Editing a minibinder against a Streptomyces anti-sigma factor antagonist

The target is an anti-sigma factor antagonist from Streptomyces, or possibly one domain of it.

Target sequence: MHPGARAWQTRGTCPGPNRTGERSEDTVTQSHPAQPGPLSTSYTTADGVRVVTLCGDLDHDARNRVGDLLTPPVGDGPARTVADLTGVTFMDSSGINLLIIAYKAAAASEGWVRVAGAQAPVRRVMDMVGLDAIIRCYPTVDQALAG

Starting binder sequence: SEEKYKKVFKQFVKKEKNYLYNLLENYLKENEDSEDDEEIFNQLRFYDDDGDKYYVLIKISKKKVIFYLWKDGSDDEYKKTFNSVKEAIKFIQQ

Backbone model:
Amino acid sequence: MHPGARAWQTRGTCPGPNRTGERSEDTVTQSHPAQPGPLSTSYTTADGVRVVTLCGDLDHDARNRVGDLLTPPVGDGPARTVADLTGVTFMDSSGINLLIIAYKAAAASEGWVRVAGAQAPVRRVMDMVGLDAIIRCYPTVDQALAG
Amino acid sequence: SEEKYKKVFKQFVKKEKNYLYNLLENYLKENEDSEDDEEIFNQLRFYDDDGDKYYVLIKISKKKVIFYLWKDGSDDEYKKTFNSVKEAIKFIQQ
């Protein structure tokens, strides 16, 4: 396995940092080591489940973009979301609150929120706040989908 | 160590005094007349005077304010509990 110093898989860094506001990071970074990037987001939908992939810090700056991804609009039937946190190494109070809000919204429609790939620091915070009692954590997205 | 954590906690409280005061005071204002005891959470990264990285998690409810502080990568933590928001505010303002 080669420079998998990346947060969440076998190649490259997470795509499109920090902003659903879409500033691509094409700035020169050659003069100093790479900093932890801003959050990037993507999602897919399969069989009524949204799989939201997050990479970077889940913090205040991510709040506006991530909230809508984790809490889809009222639609047909229960809201079901897997939050893939494989690429997330830090989660502040904004990130914690986003997960709580997503849980409450999903529960209101008899849906659910599940977490996949949460690293030890994130799991520790989830345990300390009691989120692990209401949002189950799975090692992989496939396992979270199988539930 | 516990002695180191206590020192770092004091540094954190002093450095973040205004933030902590506003957080706790806003909680009181928003929950002053509510029957519900809503619990909220705030977390910060904190670097001590030596540049070491810590995390602070703050749990706030009407009956309790709890600070958790731990060094990045450690299995242990420091915990400081106050039996009310007003008690925590008094401590912060010292």

All structures and binding effects here are computed predictions, and none has been tested experimentally.

1. Would combining Tyr19Lys, Asn42Asp, Lys53Leu and Val56Ala be a step backward for the starting binder? Result: No, it is a predicted step forward, and all four edits carry over. Only position 42, on the binder's first strand, steadily touches the target. Aspartate keeps asparagine's hydrogen bond to target Ser93 and adds one to that residue's backbone. This may outweigh repulsion from the nearby target Asp92, although the other edits could also contribute.

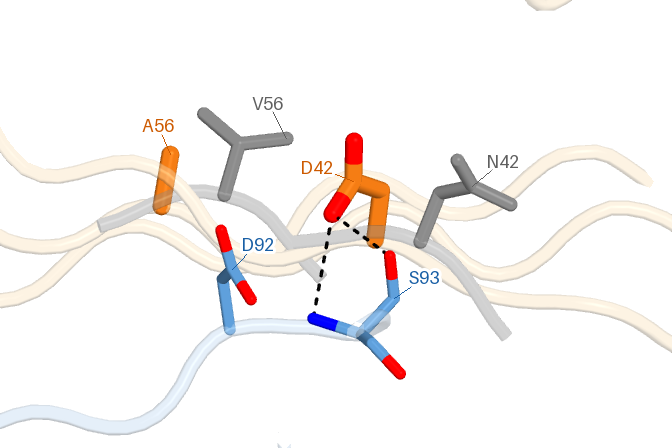
Asn42Asp and Val56Ala with target Asp92 and Ser93, showing old side chains in gray, new ones in orange and target residues in blue. Only one of the repeated predictions is pictured each time, with dashes for its possible hydrogen bonds; the text goes by what most predictions agree on, which may be fewer bonds.

2. True or false: the Leu44Phe variant binds less tightly than the best design so far. Result: False; it is predicted to bind more tightly, so the edit stays. Both side chains only graze target Phe90, but the binder's neighboring Gln43 now rests against target Met91 and Asp92 and hydrogen-bonds to the Met91 backbone. The ring may help indirectly by settling the strand.

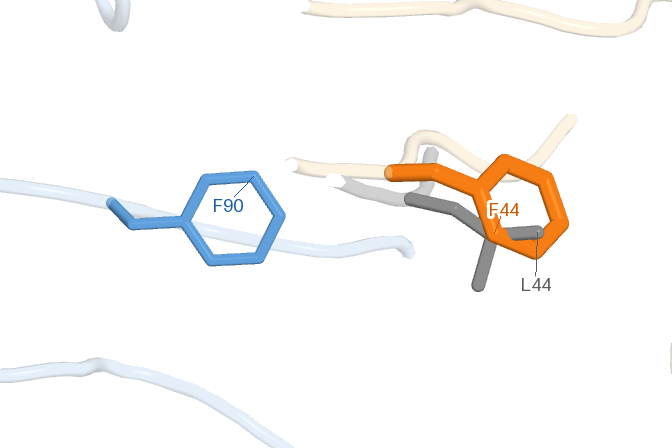
Leu44Phe with target Phe90.

3. Can I order a variant with Phe41Tyr, Gln43Leu, Phe44Asn and Arg45Pro without worrying about losing binding? Result: No, predicted binding drops sharply, and the edits are discarded. The binder shifts, position 41 leaves target Ile96 and Val129, and position 43 loses its hydrogen bonds to the target backbone. Arg45's salt bridge to target Asp57 also disappears. Proline may distort the strand, though no edit can be blamed alone.

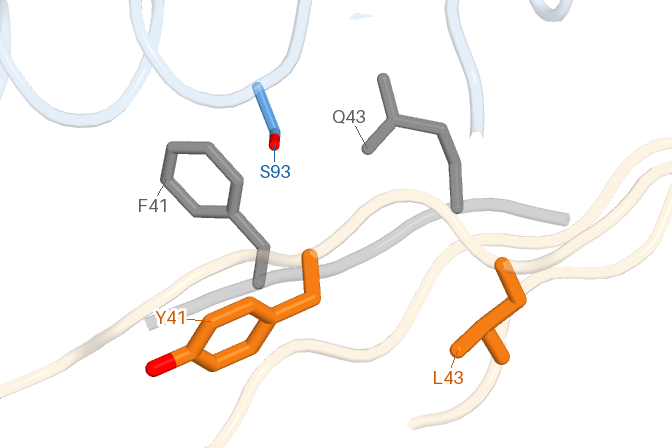
Gln43Leu and Phe41Tyr with target Ser93, the old binder overlaid on the new pose.

4. Should Leu57Val be avoided? Result: Yes, modeled binding drops, so leucine stays. From the binder's second strand, Leu57 reaches both Met128 and Val129 on a target helix. Valine keeps only Met128, suggesting that it is too short to cover this hydrophobic patch.

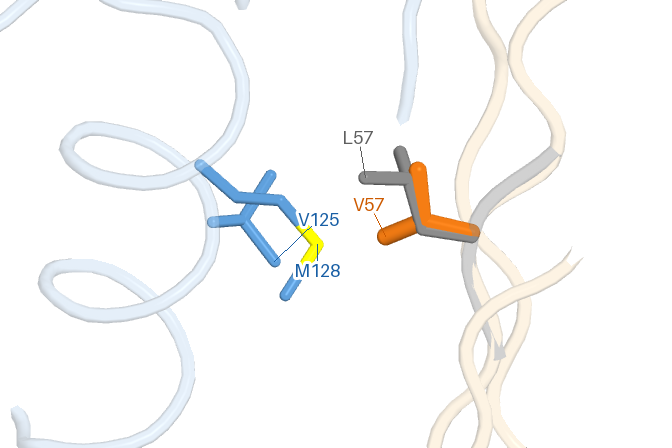
Leu57Val with target Val125 and Met128, the old binder overlaid on the new pose.

5. True or false: Arg45Phe plus Trp70Tyr makes a weaker binder. Result: True, it is predicted to be far weaker, and neither edit is kept. Arg45 pairs with target Asp57 and leans on target Phe90, while Trp70, on the third strand, covers target Arg124, Val125 and Met128. Losing the charge or shrinking the ring could each hurt, but the variant cannot be placed reliably enough to read its contacts.

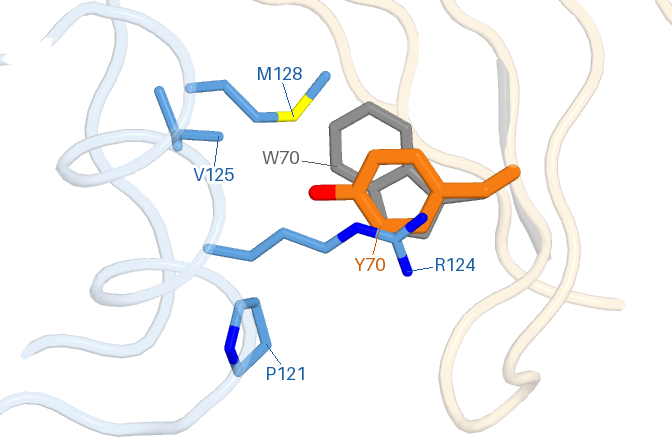
Trp70Tyr overlaid on the earlier pose, with target Pro121, Arg124, Val125 and Met128.

6. In which direction do Gln43Ala and Ile58Val push binding? Result: Steeply upward in the prediction, making this the best design so far. Alanine gives up glutamine's hydrogen bonds to the backbone of target Met91, Asp92 and Ser93, yet still nestles against target Phe90 and Val125. A small nonpolar group may suit that spot better than a long polar one. Binder position 58 has no lasting contact either way, but could contribute through the fold.

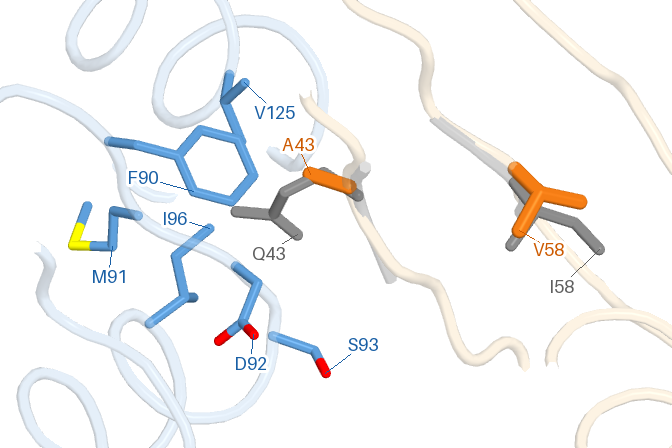
Gln43Ala and Ile58Val with target Phe90, Met91, Asp92, Ser93, Ile96 and Val125.

7. Would Asp42Phe be a step backward for this binder? Result: Yes, computed binding worsens greatly, so aspartate remains. Phenylalanine still touches target Ser93, but its ring cannot replace aspartate's hydrogen bonds. The binder moves, and its Ala43 parts from target Val125, suggesting that those bonds help position the strand.

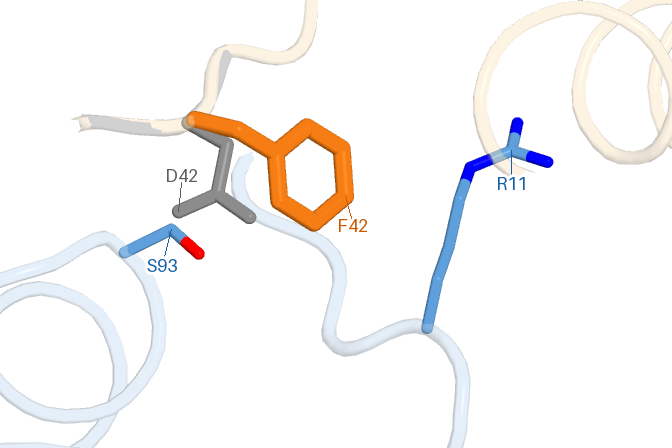
Asp42Phe with target Arg11 and Ser93, the old binder overlaid on the new pose.

8. True or false: the variant with Lys59Glu and Glu77Arg binds less tightly than the best design so far. Result: True, it is expected to bind less tightly and is set aside. Position 59 loses its hydrogen bond to the backbone of target Met128. Position 77 trades a salt bridge with target Arg124 for glancing contact with it and Met128. Binder Phe41 also slips off target Ser93 and Ile96. Either charge reversal could be responsible.

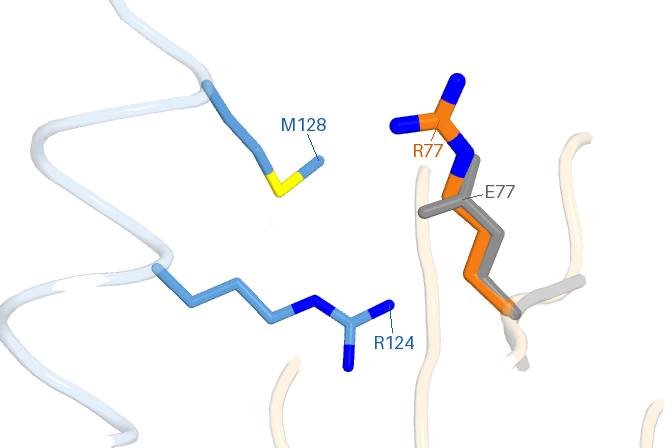
Glu77Arg with target Arg124 and Met128.

9. Can I order Asp42Ser, Arg45Glu, Asp72Glu and Asp75Asn together without risking binding? Result: No, binding is predicted to fall a long way, and none is adopted. Serine hydrogen-bonds to target Ser93 but loses the bond to its backbone. Glu45 still lies against target Phe90, yet as an acid it cannot form the salt bridge with target Asp57. These losses seem likelier causes than binder loop positions 72 and 75, which only brush the target before and after.

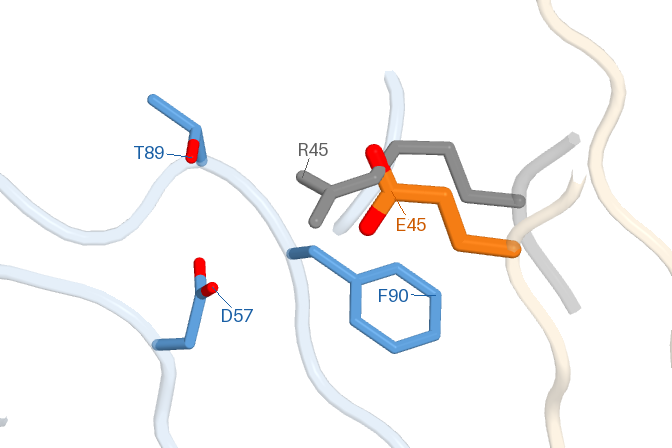
Arg45Glu with target Asp57, Thr89 and Phe90.

10. Should Phe44Tyr be avoided? Result: Not necessarily; it is predicted to be about neutral, though Phe44 stays. Either ring just skims target Phe90, so the added hydroxyl appears to bring neither a useful bond nor a clash.

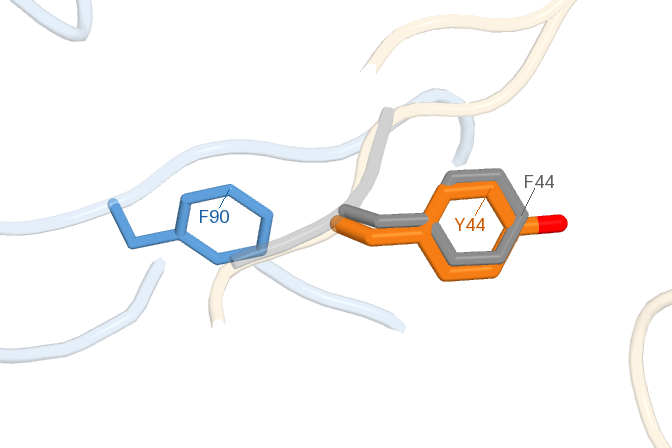
Phe44Tyr with target Phe90.

11. True or false: Phe41Tyr, Asp42Leu, Leu57Ile and Trp70Arg together weaken the binder. Result: True, modeled binding becomes much weaker, and the variant is dropped. The edits replace Asp42, which hydrogen-bonds to target Ser93, along with three residues that cover target Ile96, Val125, Met128 and Val129. Arg70 might also repel target Arg124, but with no dependable placement for the variant, the cause stays uncertain.

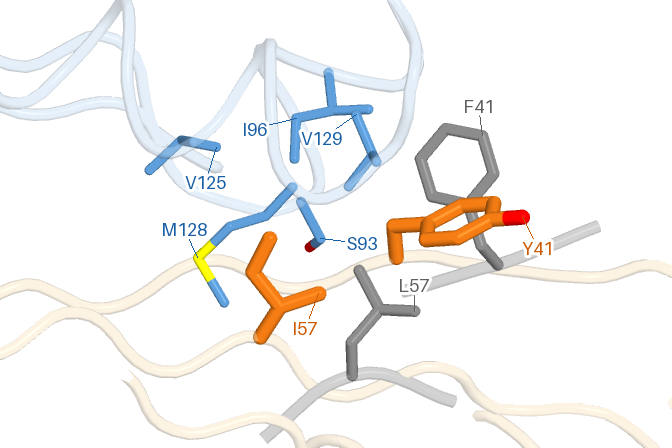
Phe41Tyr and Leu57Ile with target Ser93, Ile96, Val125, Met128 and Val129.

12. In which direction do Tyr68Gln, Asp72Pro, Ser74Asp and Asp76Gly push binding? Result: Downward, by prediction, so they are left behind. The contacts explain little. Position 68 still meets target Met128, positions 74 and 76 still hold target Arg124 through their backbones, and position 72 loses only a faint touch on target Pro121. The missing ring or altered loop flexibility might matter.

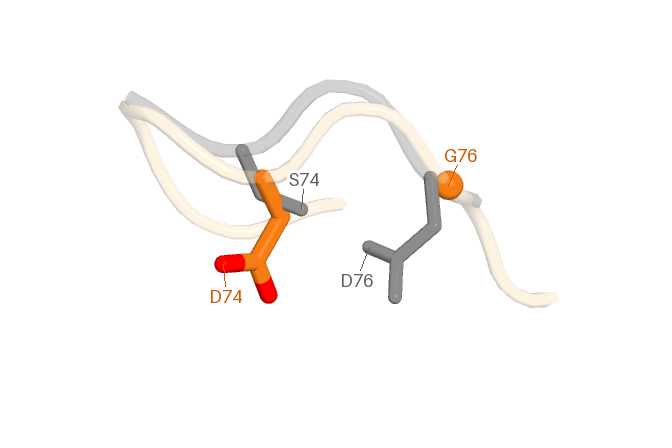
Ser74Asp and Asp76Gly, with no target residue near enough to draw.

13. Would Phe41Leu, Phe44Leu, Tyr55Leu and Asp72Asn be a step backward? Result: Yes, predicted binding worsens severely, and nothing carries over. Before the edits, Phe41 sits against target Ser93, Ile96 and Val129, and Tyr55 against target Phe90 and Pro121, while positions 44 and 72 make only light contact. Leucines may be too small to replace the rings, but the variant's position on the target is too uncertain to check.

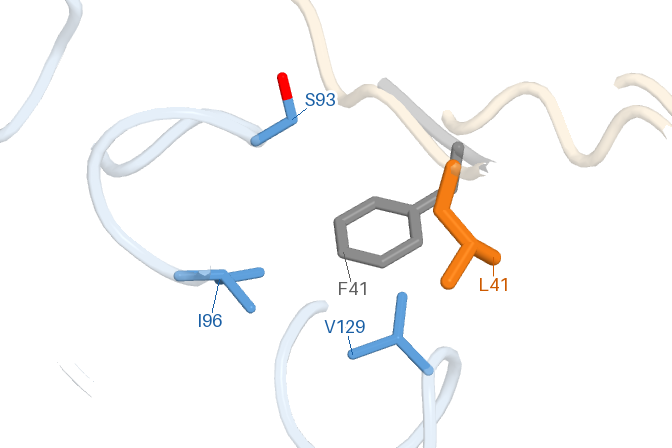
Phe41Leu overlaid on the earlier pose, with target Ser93, Ile96 and Val129.

14. True or false: the variant with Ala43His, Leu57Ile, Trp70Lys and Glu77Val binds less tightly than the best design so far. Result: True, far less tightly in the prediction, so it goes no further. No trustworthy complex emerges, leaving only the old contacts as clues. Histidine may crowd target Phe90 and Val125, and isoleucine may fit differently against target Met128 and Val129. Target Arg124 is deprived of both a neighboring ring and its salt-bridge partner.

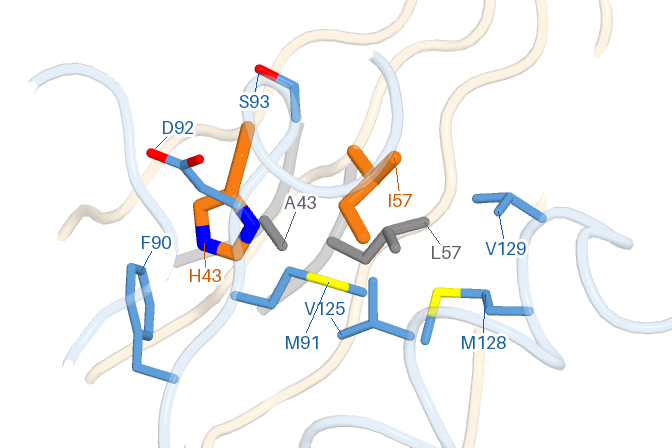
Ala43His and Leu57Ile with target residues including Phe90, Val125, Met128 and Val129.

15. Can I order Asp42Val, Phe44Leu, Asp52Asn and Trp70Tyr without fear of losing binding? Result: No, a large drop is expected, and the edits are rejected. The variant's placement is unresolved. Valine cannot make aspartate's hydrogen bonds to target Ser93, Phe44Leu undoes an earlier predicted gain, and tyrosine offers the target helix less surface than tryptophan. Any of these might hurt, whereas binder Asp52 has no regular contact to lose.

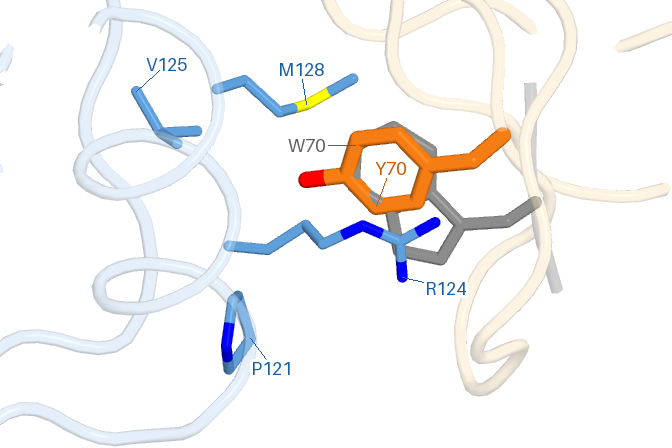
Trp70Tyr with target Pro121, Arg124, Val125 and Met128.

16. Should the combination of Asn31Tyr, Ile40Gly, Asp42Val and Phe44Leu be avoided? Result: Yes, computed binding falls heavily, and the best design so far stands. Valine touches target Ser93 without aspartate's hydrogen bonds, and position 44 still grazes target Phe90 but lacks its ring. Binder positions 31 and 40 make no steady contact before or after, though glycine could loosen the first strand. The effects cannot be separated.

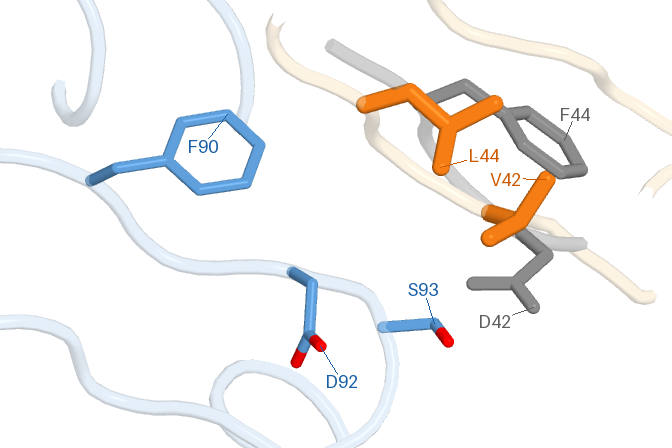
Asp42Val and Phe44Leu with target Phe90, Asp92 and Ser93.

The overall best is variant 6, which is confidently placed on the target and predicted to bind far better than the start. It carries Tyr19Lys, Asn42Asp, Gln43Ala, Leu44Phe, Lys53Leu, Val56Ala and Ile58Val.

Final binder sequence: SEEKYKKVFKQFVKKEKNKLYNLLENYLKENEDSEDDEEIFDAFRFYDDDGDLYYALVKISKKKVIFYLWKDGSDDEYKKTFNSVKEAIKFIQQ

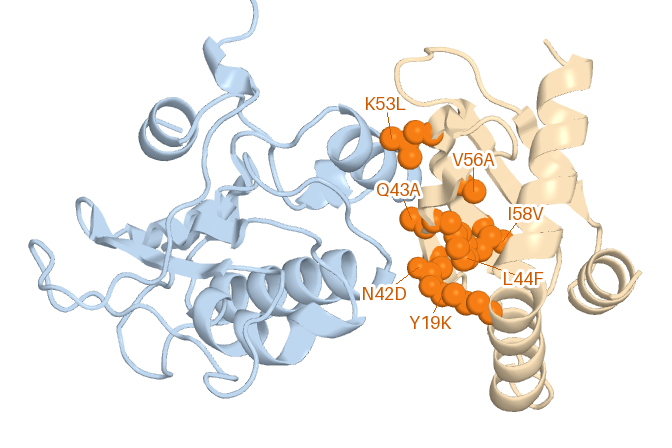
The final complex, with the target pale blue, the binder pale orange and side chains that differ from the start as orange spheres.

Against this target, the predictions favor a hydrophobic sheet face with polar anchors around it. Binder Phe41, Tyr55, Leu57, Tyr68 and Trp70 cover target Phe90, Ile96 and the helix from Pro121 to Val129. Single edits support leucine over valine at binder position 57, an aromatic ring at 44, and hydrogen-bonding aspartate over phenylalanine at 42, opposite target Ser93.

Combined edits suggest, less firmly, a small nonpolar residue at binder position 43, Arg45 for target Asp57, Lys59 for the backbone of target Met128, and Glu77 for target Arg124, which the binder's loop backbone also holds. The predictions argue against reversing those charges, shrinking the interface rings, or putting proline or glycine into the first strand.